# Refining a nanobody against Excinuclease ABC subunit C

Target, Excinuclease ABC subunit C (possibly a single domain): MPIQKKWSDFTKYRVSQEDDYYGVYELANSNGDILYIGEGRVRSRLLSHFPQGSDPTPGVSYYRVEYTYSKDRSVSRQNALLAEYKRRHGKLPKYNQKSRS

Starting nanobody, numbered sequentially along the chain: QVQLVESGGGSVQAGGSLRLSCAASGKTFILEEMGWFRQAPGKEREGVAALITFDGSTYYADSVKGRFTVSLDNAKNTVYLQMNSLKPEDTALYYCAASKLYMYNDLDERYFKYWGQGTQVTVSA

Backbone model:
């Protein structure tokens, strides 16, 4: 199942209000297409996806979060989210595909 | 790609009931919210009822609370609007609408990106 939470606007203001505990997150474009599914310390990871961050991710308009409070649970949950996405869509989200090309 | 097709409209006398159906086809698994809007002649389109697909939560306009019920049959990818105790002011073209995004618990049409063509409901005095 996807994260069963409301989507939030992907802004530095909203992201700065998140906790920095372990969790998973989904990034979506303005049409609601999921572009990336990630895990880690949530606030730090979300901030990295802005254009000025260490992992800039173009086209993100919305995000949502599920806290796990554990690195191991975040990794497991991310894998489950990716597997479900691939089962439904036939491929991984755009920015989860392998190639750094 | 999602297509929505409404059915079940018609004419009925005040106090009567109708059930509208909206069959969704295509990549329906992406839909997070589905609902109903209506537009009476000469008026702005207004939200009637909506539901959240993953937990079944429902929302209603005040004017229809207690009279209308929205529901979802996941096996058929079909959302229903049961309309009871109909009044002449319920006369309108009823639209099914859906969204890939669950963002707000309200009936704001700006958040709904998929629309049917509408089915007419006419309630005579």
């Amino acid at each position: 199942m996807p994260i069963q939470k409301k989507w939030s606007d992907f802004t530095k203001y909203r992201v700065s209000q998140e906790d920095d505990y372990y969790g998973v997150y989904e990034l979506a474009n303005s049409n609601g297409d999921i572009l990336y599914i990630g895990e880690g310390r949530v606030r730090s990871r979300l901030l990295s996806h802005f254009p000025q961050g260490s992992d800039p991710t173009p086209g993100v308009s919305y995000y949502r979060v599920e806290y796990t409070y554990s690195k191991d649970r975040s990794v497991s949950r991310q894998n489950a989210l990716l597997a479900e996405y691939k089962r439904r869509h036939g491929k991984l989200p755009k920015y989860n595909q392998k190639s750094r090309s | 790609q999602v297509q929505l097709v409404e059915s079940g409209g018609g004419s009925v006398q005040a106090g009567g009931s109708l059930r509208l159906s909206c069959a969704a086809s295509g990549k329906t698994f992406i839909l997070e919210e589905m609902g109903w809007f209506r537009q009476a002649p000469g008026k702005e389109r207004e939200g009637v009822a909506a539901l959240i697909t993953f937990d079944g939560s429902t929302y209603y306009a005040d004017s229809v609370k207690g009279r209308f019920t929205v529901s979802l049959d996941n096996a058929k990818n079909t959302v229903y609007l049961q309309m009871n105790s109909l009044k002449p002011e319920d006369t309108a073209l009823y639209y099914c609408a859906a969204s890939k995004l669950y963002m707000y618990n309200d009936l704001d049409e700006r958040y709904f990106k998929y629309w049917g063509q509408g089915t007419q409901v006419t309630v005579s005095a």

All structures and binding outcomes here are computed predictions, not measurements.

## Step 1: K100R and N105F

Both changes fall in the nanobody's CDR3. Lys100 forms a salt bridge with target Asp33, hydrogen-bonds to the backbone of target Asn31 and rests against target Gly32. The nanobody's Asn105 only grazes target Lys6.

The K100R/N105F variant, modelled in complex with the target, is seemingly a much weaker binder, with no reliable placement. Arginine keeps the charge, but its broader tip may fit the target loop poorly. The bulky phenylalanine could equally be responsible. The starting design remains the baseline.

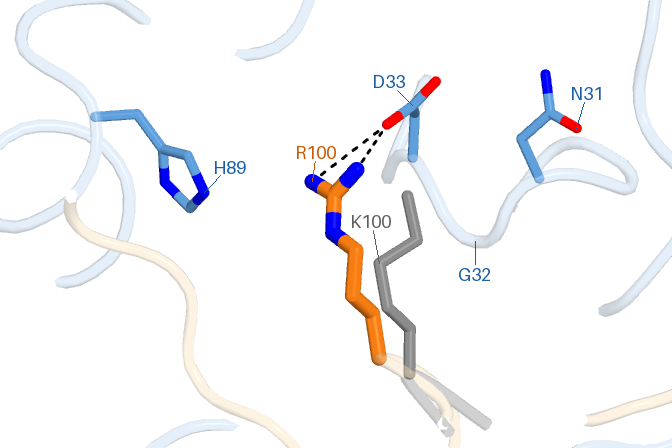
K100R near target Asn31, Gly32, Asp33 and His89, with the old side chain gray, the new one orange and target residues blue. Throughout, dashed lines are the polar contacts of just the one model drawn; only those that persist from model to model count as bonds in the text.

## Step 2: F54T and M103Y

The nanobody's Phe54, in CDR2, lies against target Gln4, while its Met103, in CDR3, leans on target Tyr62.

The pair of changes is predicted to hurt badly and is dropped. No dependable complex emerges. Threonine offers less packing surface than phenylalanine, and a rigid tyrosine may not fit where flexible methionine does.

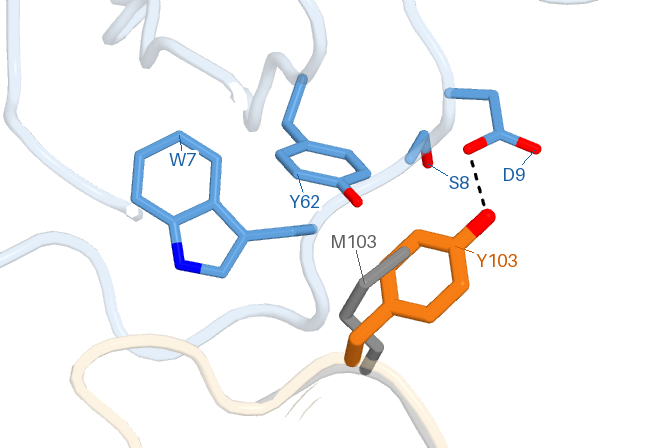
M103Y with target Trp7, Ser8, Asp9 and Tyr62.

## Step 3: F54M

This time only the nanobody's Phe54 changes, exchanging the ring that meets target Gln4 for a flexible hydrophobic chain.

Introduced into the baseline, F54M produces a predicted loss in binding and is not kept. Met54 still reaches target Gln4, so contact alone appears insufficient. A flat ring probably covers this surface better and gives up less freedom on binding.

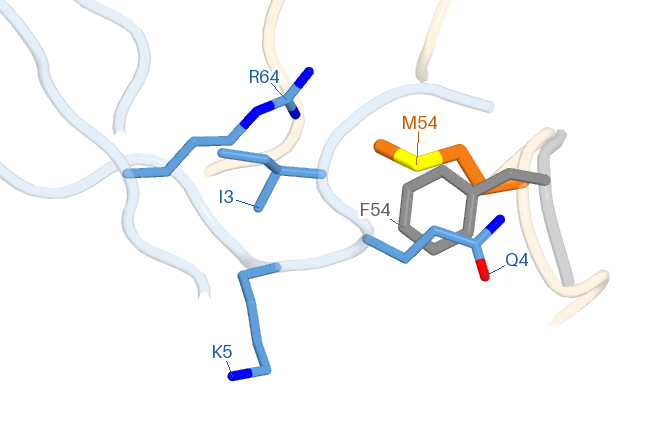
F54M with target Ile3, Gln4, Lys5 and Arg64.

## Step 4: Y102F

The nanobody's Tyr102, in CDR3, packs against target Lys6 and shares a backbone-to-backbone hydrogen bond with target Trp7. Y102F removes only its hydroxyl.

Modelled with the target, the Y102F variant is seemingly a weaker binder, so the baseline stands. Phe102 keeps both interactions and also touches target Lys5, which leaves the loss unexplained by contacts. A ring with a polar group may suit these lysine-rich surroundings better.

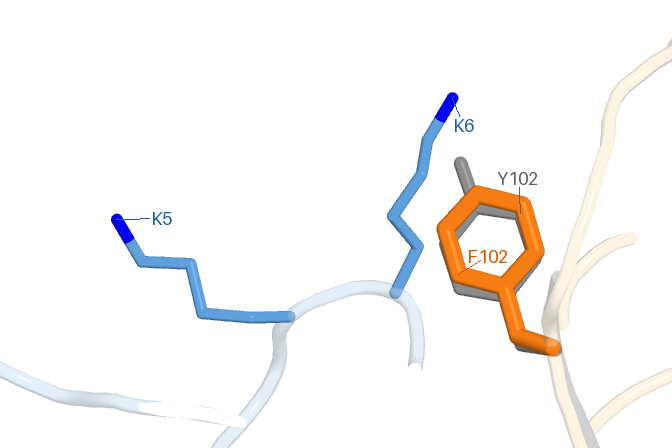
Y102F with target Lys5 and Lys6.

## Step 5: F54I and Y104K

The nanobody's Phe54, which contacts target Gln4, becomes a branched aliphatic residue. Its Tyr104, in CDR3, has no persistent partner and becomes positively charged.

These changes seem to hurt predicted binding severely and are discarded. The variant has no trustworthy docked position. Losing the ring may contribute, as may adding a positive charge to a loop that faces target Lys6.

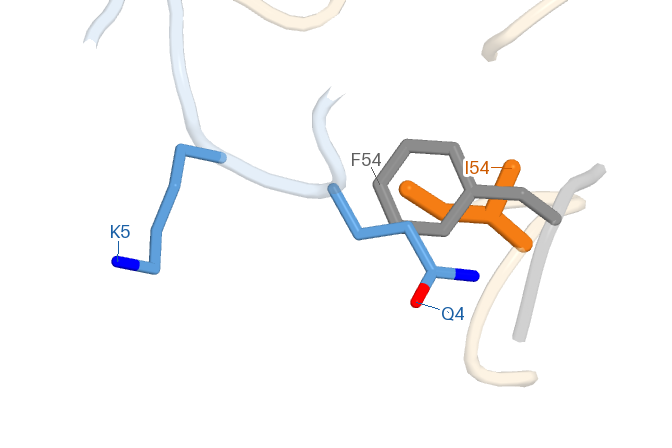
F54I with target Gln4 and Lys5.

## Step 6: F54Y and Y102F

One nanobody ring gains a hydroxyl and another loses one. Phe54 sits against target Gln4, and Tyr102 engages target Lys6 and the backbone of target Trp7.

Added to the baseline, F54Y and Y102F produce a computed loss in binding and are set aside. Both new rings preserve the old contacts. Since Y102F is unfavorable alone, this says little about tyrosine at position 54, except that it does not rescue the variant.

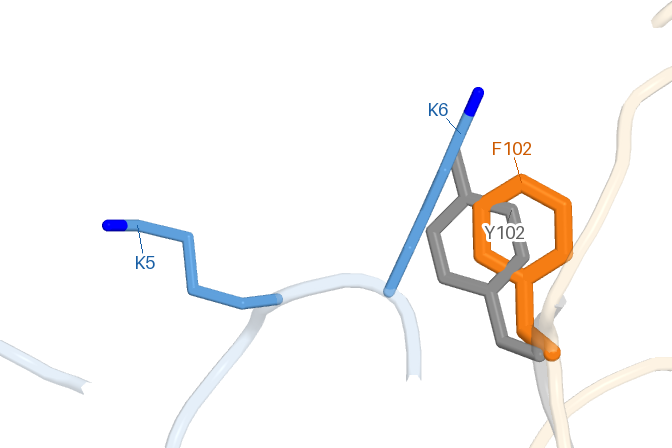
Y102F with target Lys5 and Lys6.

## Step 7: F29I and L101S

The nanobody's Phe29, in CDR1, rests on Arg88 and His89 in a target helix. Its Leu101, in CDR3, nestles among target Trp7, Gly32 and Tyr62.

The modelled F29I/L101S variant appears to be a far weaker binder and is rejected. Its position on the target is uncertain. Serine probably leaves a gap beside two aromatic residues, while isoleucine lacks a flat face to lay against arginine and histidine. Either could explain the loss.

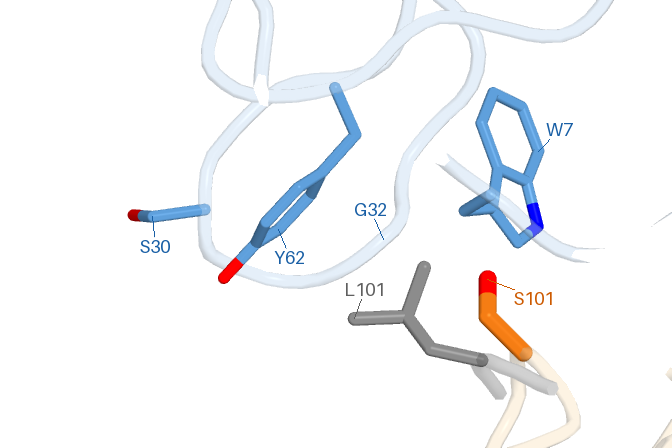
L101S, overlaid on the baseline's pose, with target Trp7, Ser30, Gly32 and Tyr62.

## Step 8: F29I and F54V

Two nanobody rings become smaller, branched side chains: Phe29, against target Arg88 and His89, and Phe54, against target Gln4.

The changes are expected to hurt considerably, and neither is kept. The prediction gives no convincing complex. Both replacements are hydrophobic, which suggests that size or shape also matters at one or both sites.

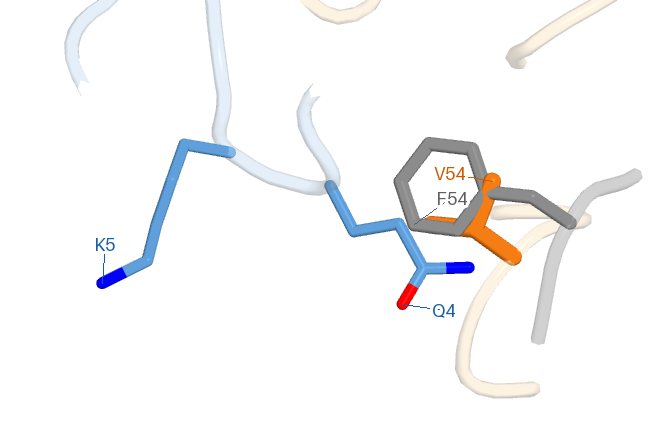
F54V with target Gln4 and Lys5.

## Step 9: E32W and L101M

The nanobody's Glu32, in CDR1, hydrogen-bonds to target Trp7 and forms a salt bridge with target Arg64. Its Leu101 packs against the same tryptophan, along with target Gly32 and Tyr62.

Introduced into the baseline, E32W and L101M produce a large predicted loss in binding and are abandoned. No binding mode is reliable. Tryptophan cannot make the salt bridge and may crowd the site, though the milder leucine-to-methionine change could also contribute.

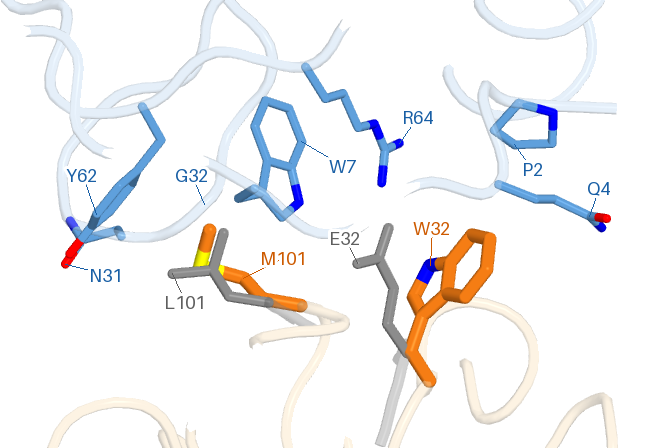
L101M and E32W with target Pro2, Gln4, Trp7, Asn31, Gly32, Tyr62 and Arg64.

## Step 10: Y102R

The nanobody's Tyr102, which lies along target Lys6 and bonds to the backbone of target Trp7, becomes a long, positively charged residue.

The Y102R variant, modelled in complex, is seemingly a much weaker binder, leaving the baseline unchanged. It finds no well-defined place on the target. Arginine probably both sacrifices ring packing and is repelled by target Lys5 and Lys6.

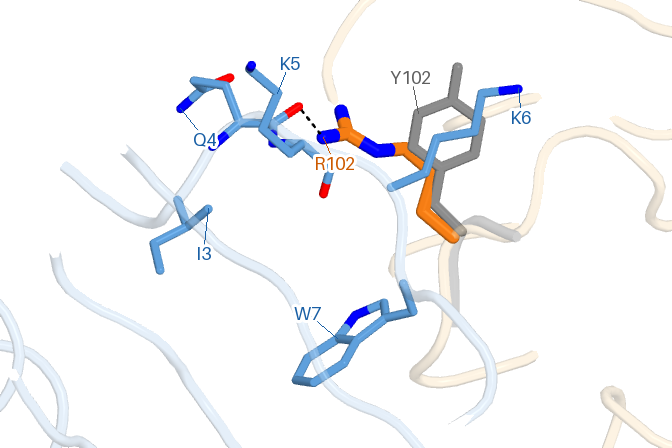
Y102R with target Ile3, Gln4, Lys5, Lys6 and Trp7.

## Step 11: F29N and F54Q

Polar amides replace the nanobody's Phe29, which meets target Arg88 and His89, and its Phe54, which meets target Gln4.

In the prediction, these changes hurt greatly, so both are dropped. The docking is again unreliable. Although the target partners are polar, they may be serving as packing surfaces, which amides would cover less well than rings.

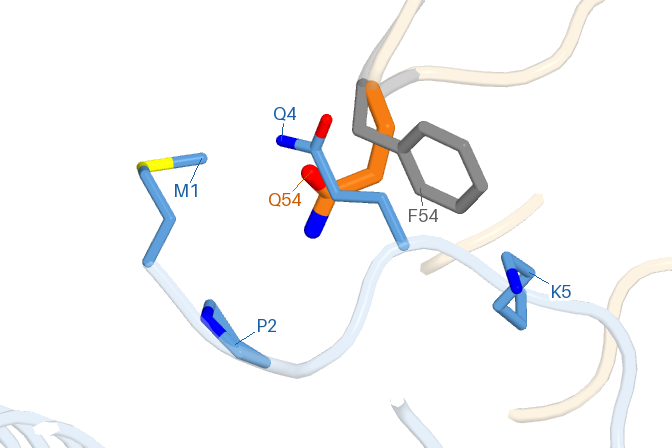
F54Q, superimposed on the baseline's pose, with target Met1, Pro2, Gln4 and Lys5.

## Step 12: N105D

The nanobody's Asn105 only brushes target Lys6. N105D gives it a negative charge with almost no change in shape.

Introduced into the baseline, N105D produces a predicted gain in binding. Asp105 forms a salt bridge with target Lys6, the likely source of the benefit, since a glancing contact becomes a charge pair without added bulk. This variant becomes the baseline.

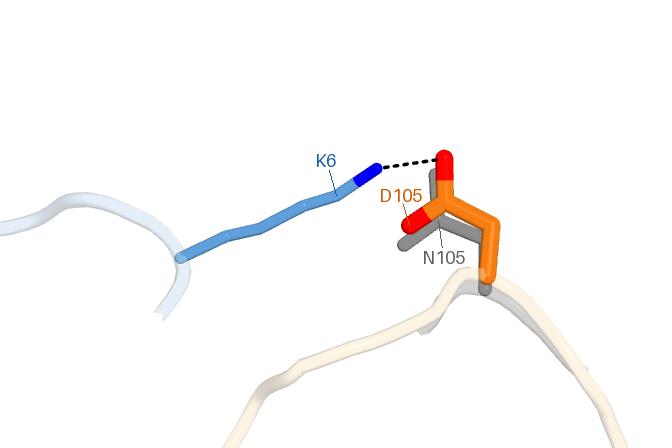
N105D with target Lys6.

## Step 13: F54S and D55G

In the new baseline, the nanobody's Phe54 contacts target Gln4 and Lys5. Its CDR2 neighbor Asp55 makes no lasting contact.

Modelled against the target, the F54S/D55G variant looks like a far weaker binder and is not retained. Ser54 scarcely reaches target Gln4, and Gly55 has no steady partner. Lost packing is a plausible cause, although glycine may also loosen the loop.

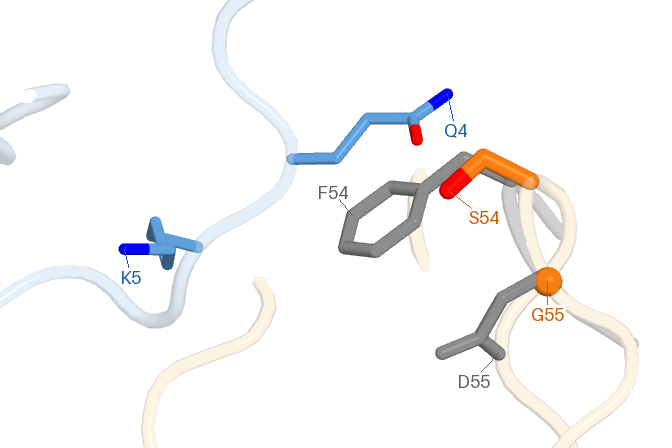
F54S and D55G with target Gln4 and Lys5.

## Step 14: E32V and F54N

The nanobody's Glu32 bonds to target Trp7 and Arg64, while its Phe54 covers target Gln4 and Lys5.

The two changes are predicted to hurt substantially and are discarded. No credible pose results. Valine can make neither of glutamate's polar bonds, and asparagine supplies little of the ring's surface, so the loss could come from either.

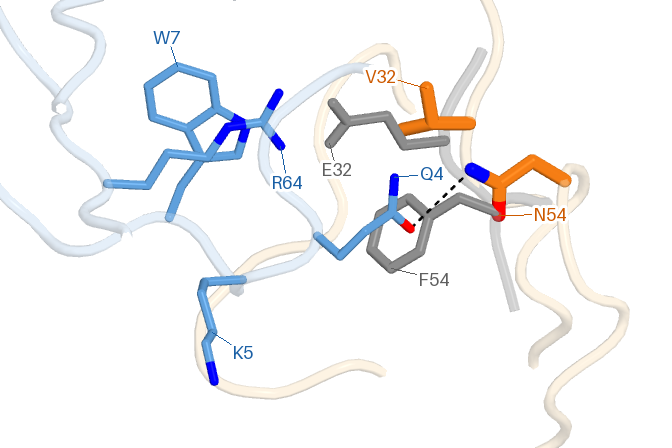
F54N and E32V with target Gln4, Lys5, Trp7 and Arg64.

## Step 15: Y102W and Y104D

The nanobody's Tyr102 packs on target Lys6 and pairs with the backbone of target Trp7. Its Tyr104 makes only faint contact with target Asp9.

Placed in the baseline, Y102W and Y104D produce a computed gain in binding, and both are carried forward. Trp102 keeps the backbone bond and spans target Lys5 and Lys6. Asp104 takes over the salt bridge to target Lys6 from the nanobody's Asp105, and the nanobody's Phe54 gains contact with target Pro2.

Tryptophan offers a broader ring that, like tyrosine, has a polar group, while aspartate adds negative charge near the target's lysines. Either or both may account for the gain.

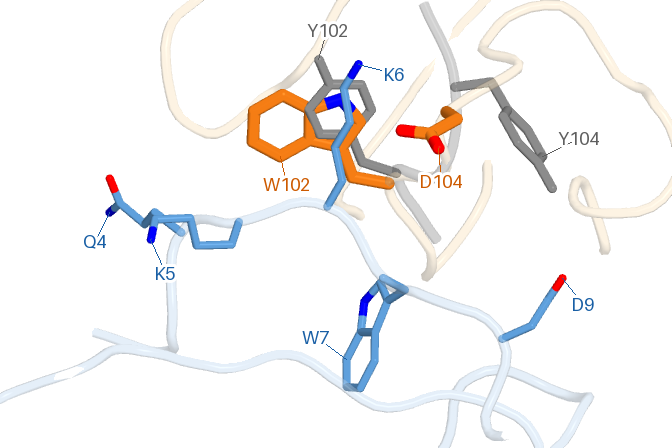
Y102W and Y104D with target Gln4, Lys5, Lys6, Trp7 and Asp9.

## Step 16: I52V and D106P

The nanobody's Ile52, in CDR2, has no steady target partner, and its Asp106, in CDR3, just skims target Lys6.

The I52V/D106P variant, modelled in complex, is seemingly a stronger binder and becomes the baseline. Neither new residue holds a contact with the target, but the nanobody's Trp102 now also packs against target Gln4. The effect is probably indirect: proline may stiffen CDR3 in a useful shape, or valine may let the loops settle differently.

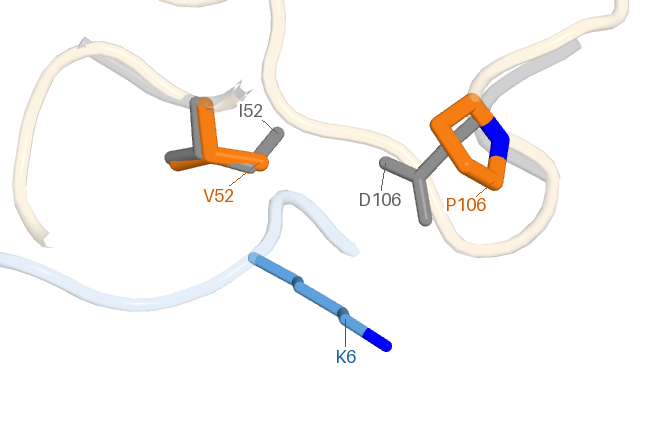
D106P and I52V with target Lys6.

## Step 17: F29D and D104T

The nanobody's Phe29 lies against target Arg88 and His89, and its Asp104 forms the salt bridge with target Lys6.

These changes seem to hurt predicted binding sharply, and the baseline stays. Asp29 packs against target Arg88 and gains a salt bridge and a backbone hydrogen bond with it, but loses target His89. Thr104 hardly reaches target Lys6. The new bonds apparently cannot make up for the lost ring, the lost lysine pairing, or both.

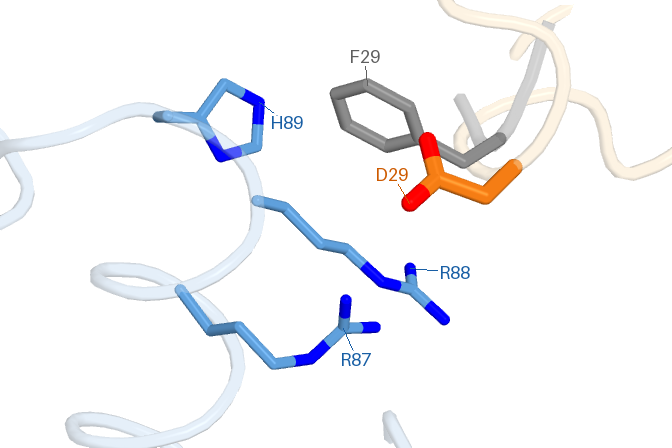
F29D with target Arg87, Arg88 and His89.

## The resulting design

The best design comes from step 16 and carries I52V, Y102W, Y104D, N105D and D106P. It has a confidently modelled interface and is predicted to bind far better than the starting nanobody.

Final sequence: QVQLVESGGGSVQAGGSLRLSCAASGKTFILEEMGWFRQAPGKEREGVAALVTFDGSTYYADSVKGRFTVSLDNAKNTVYLQMNSLKPEDTALYYCAASKLWMDDPLDERYFKYWGQGTQVTVSA

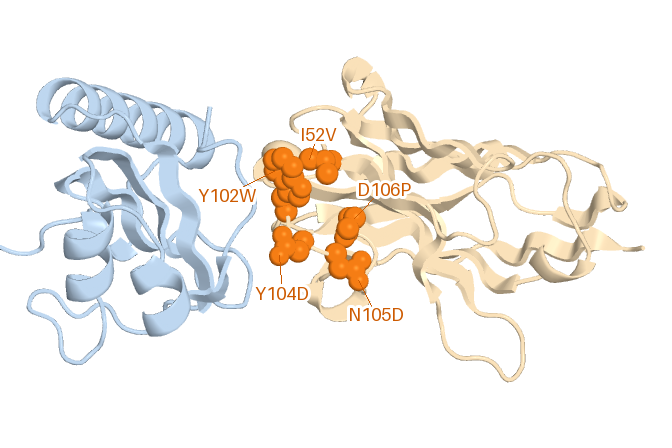
The final complex, with the target pale blue, the nanobody pale orange and side chains that differ from the start as orange spheres.

## What this target wants from a binder

The predictions favor broad rings and negative charge along the target's N-terminal loop. Nanobody Trp102 covers target Gln4, Lys5 and Lys6 and bonds to the backbone of target Trp7, while nanobody Phe54 covers target Met1, Pro2 and Gln4. Aspartates at nanobody positions 104 and 105 suit target Lys6, with Asp104 holding the final salt bridge. Nanobody Val52 and Pro106 together appear to help indirectly.

The predictions also favor keeping the other original contacts, though these positions were only changed in pairs. Hydrophobic nanobody Leu101 and Met103 pack against target Trp7 and Tyr62, and aromatic nanobody Phe29 against target Arg88 and His89. Acidic nanobody Glu32 pairs with target Arg64, and basic nanobody Lys100 with target Asp33.

On this computed evidence, avoid positive charge facing the target's N-terminal lysines, phenylalanine at nanobody position 102, and non-aromatic replacements at nanobody positions 29 and 54. A new salt bridge looks most promising where it costs no existing packing.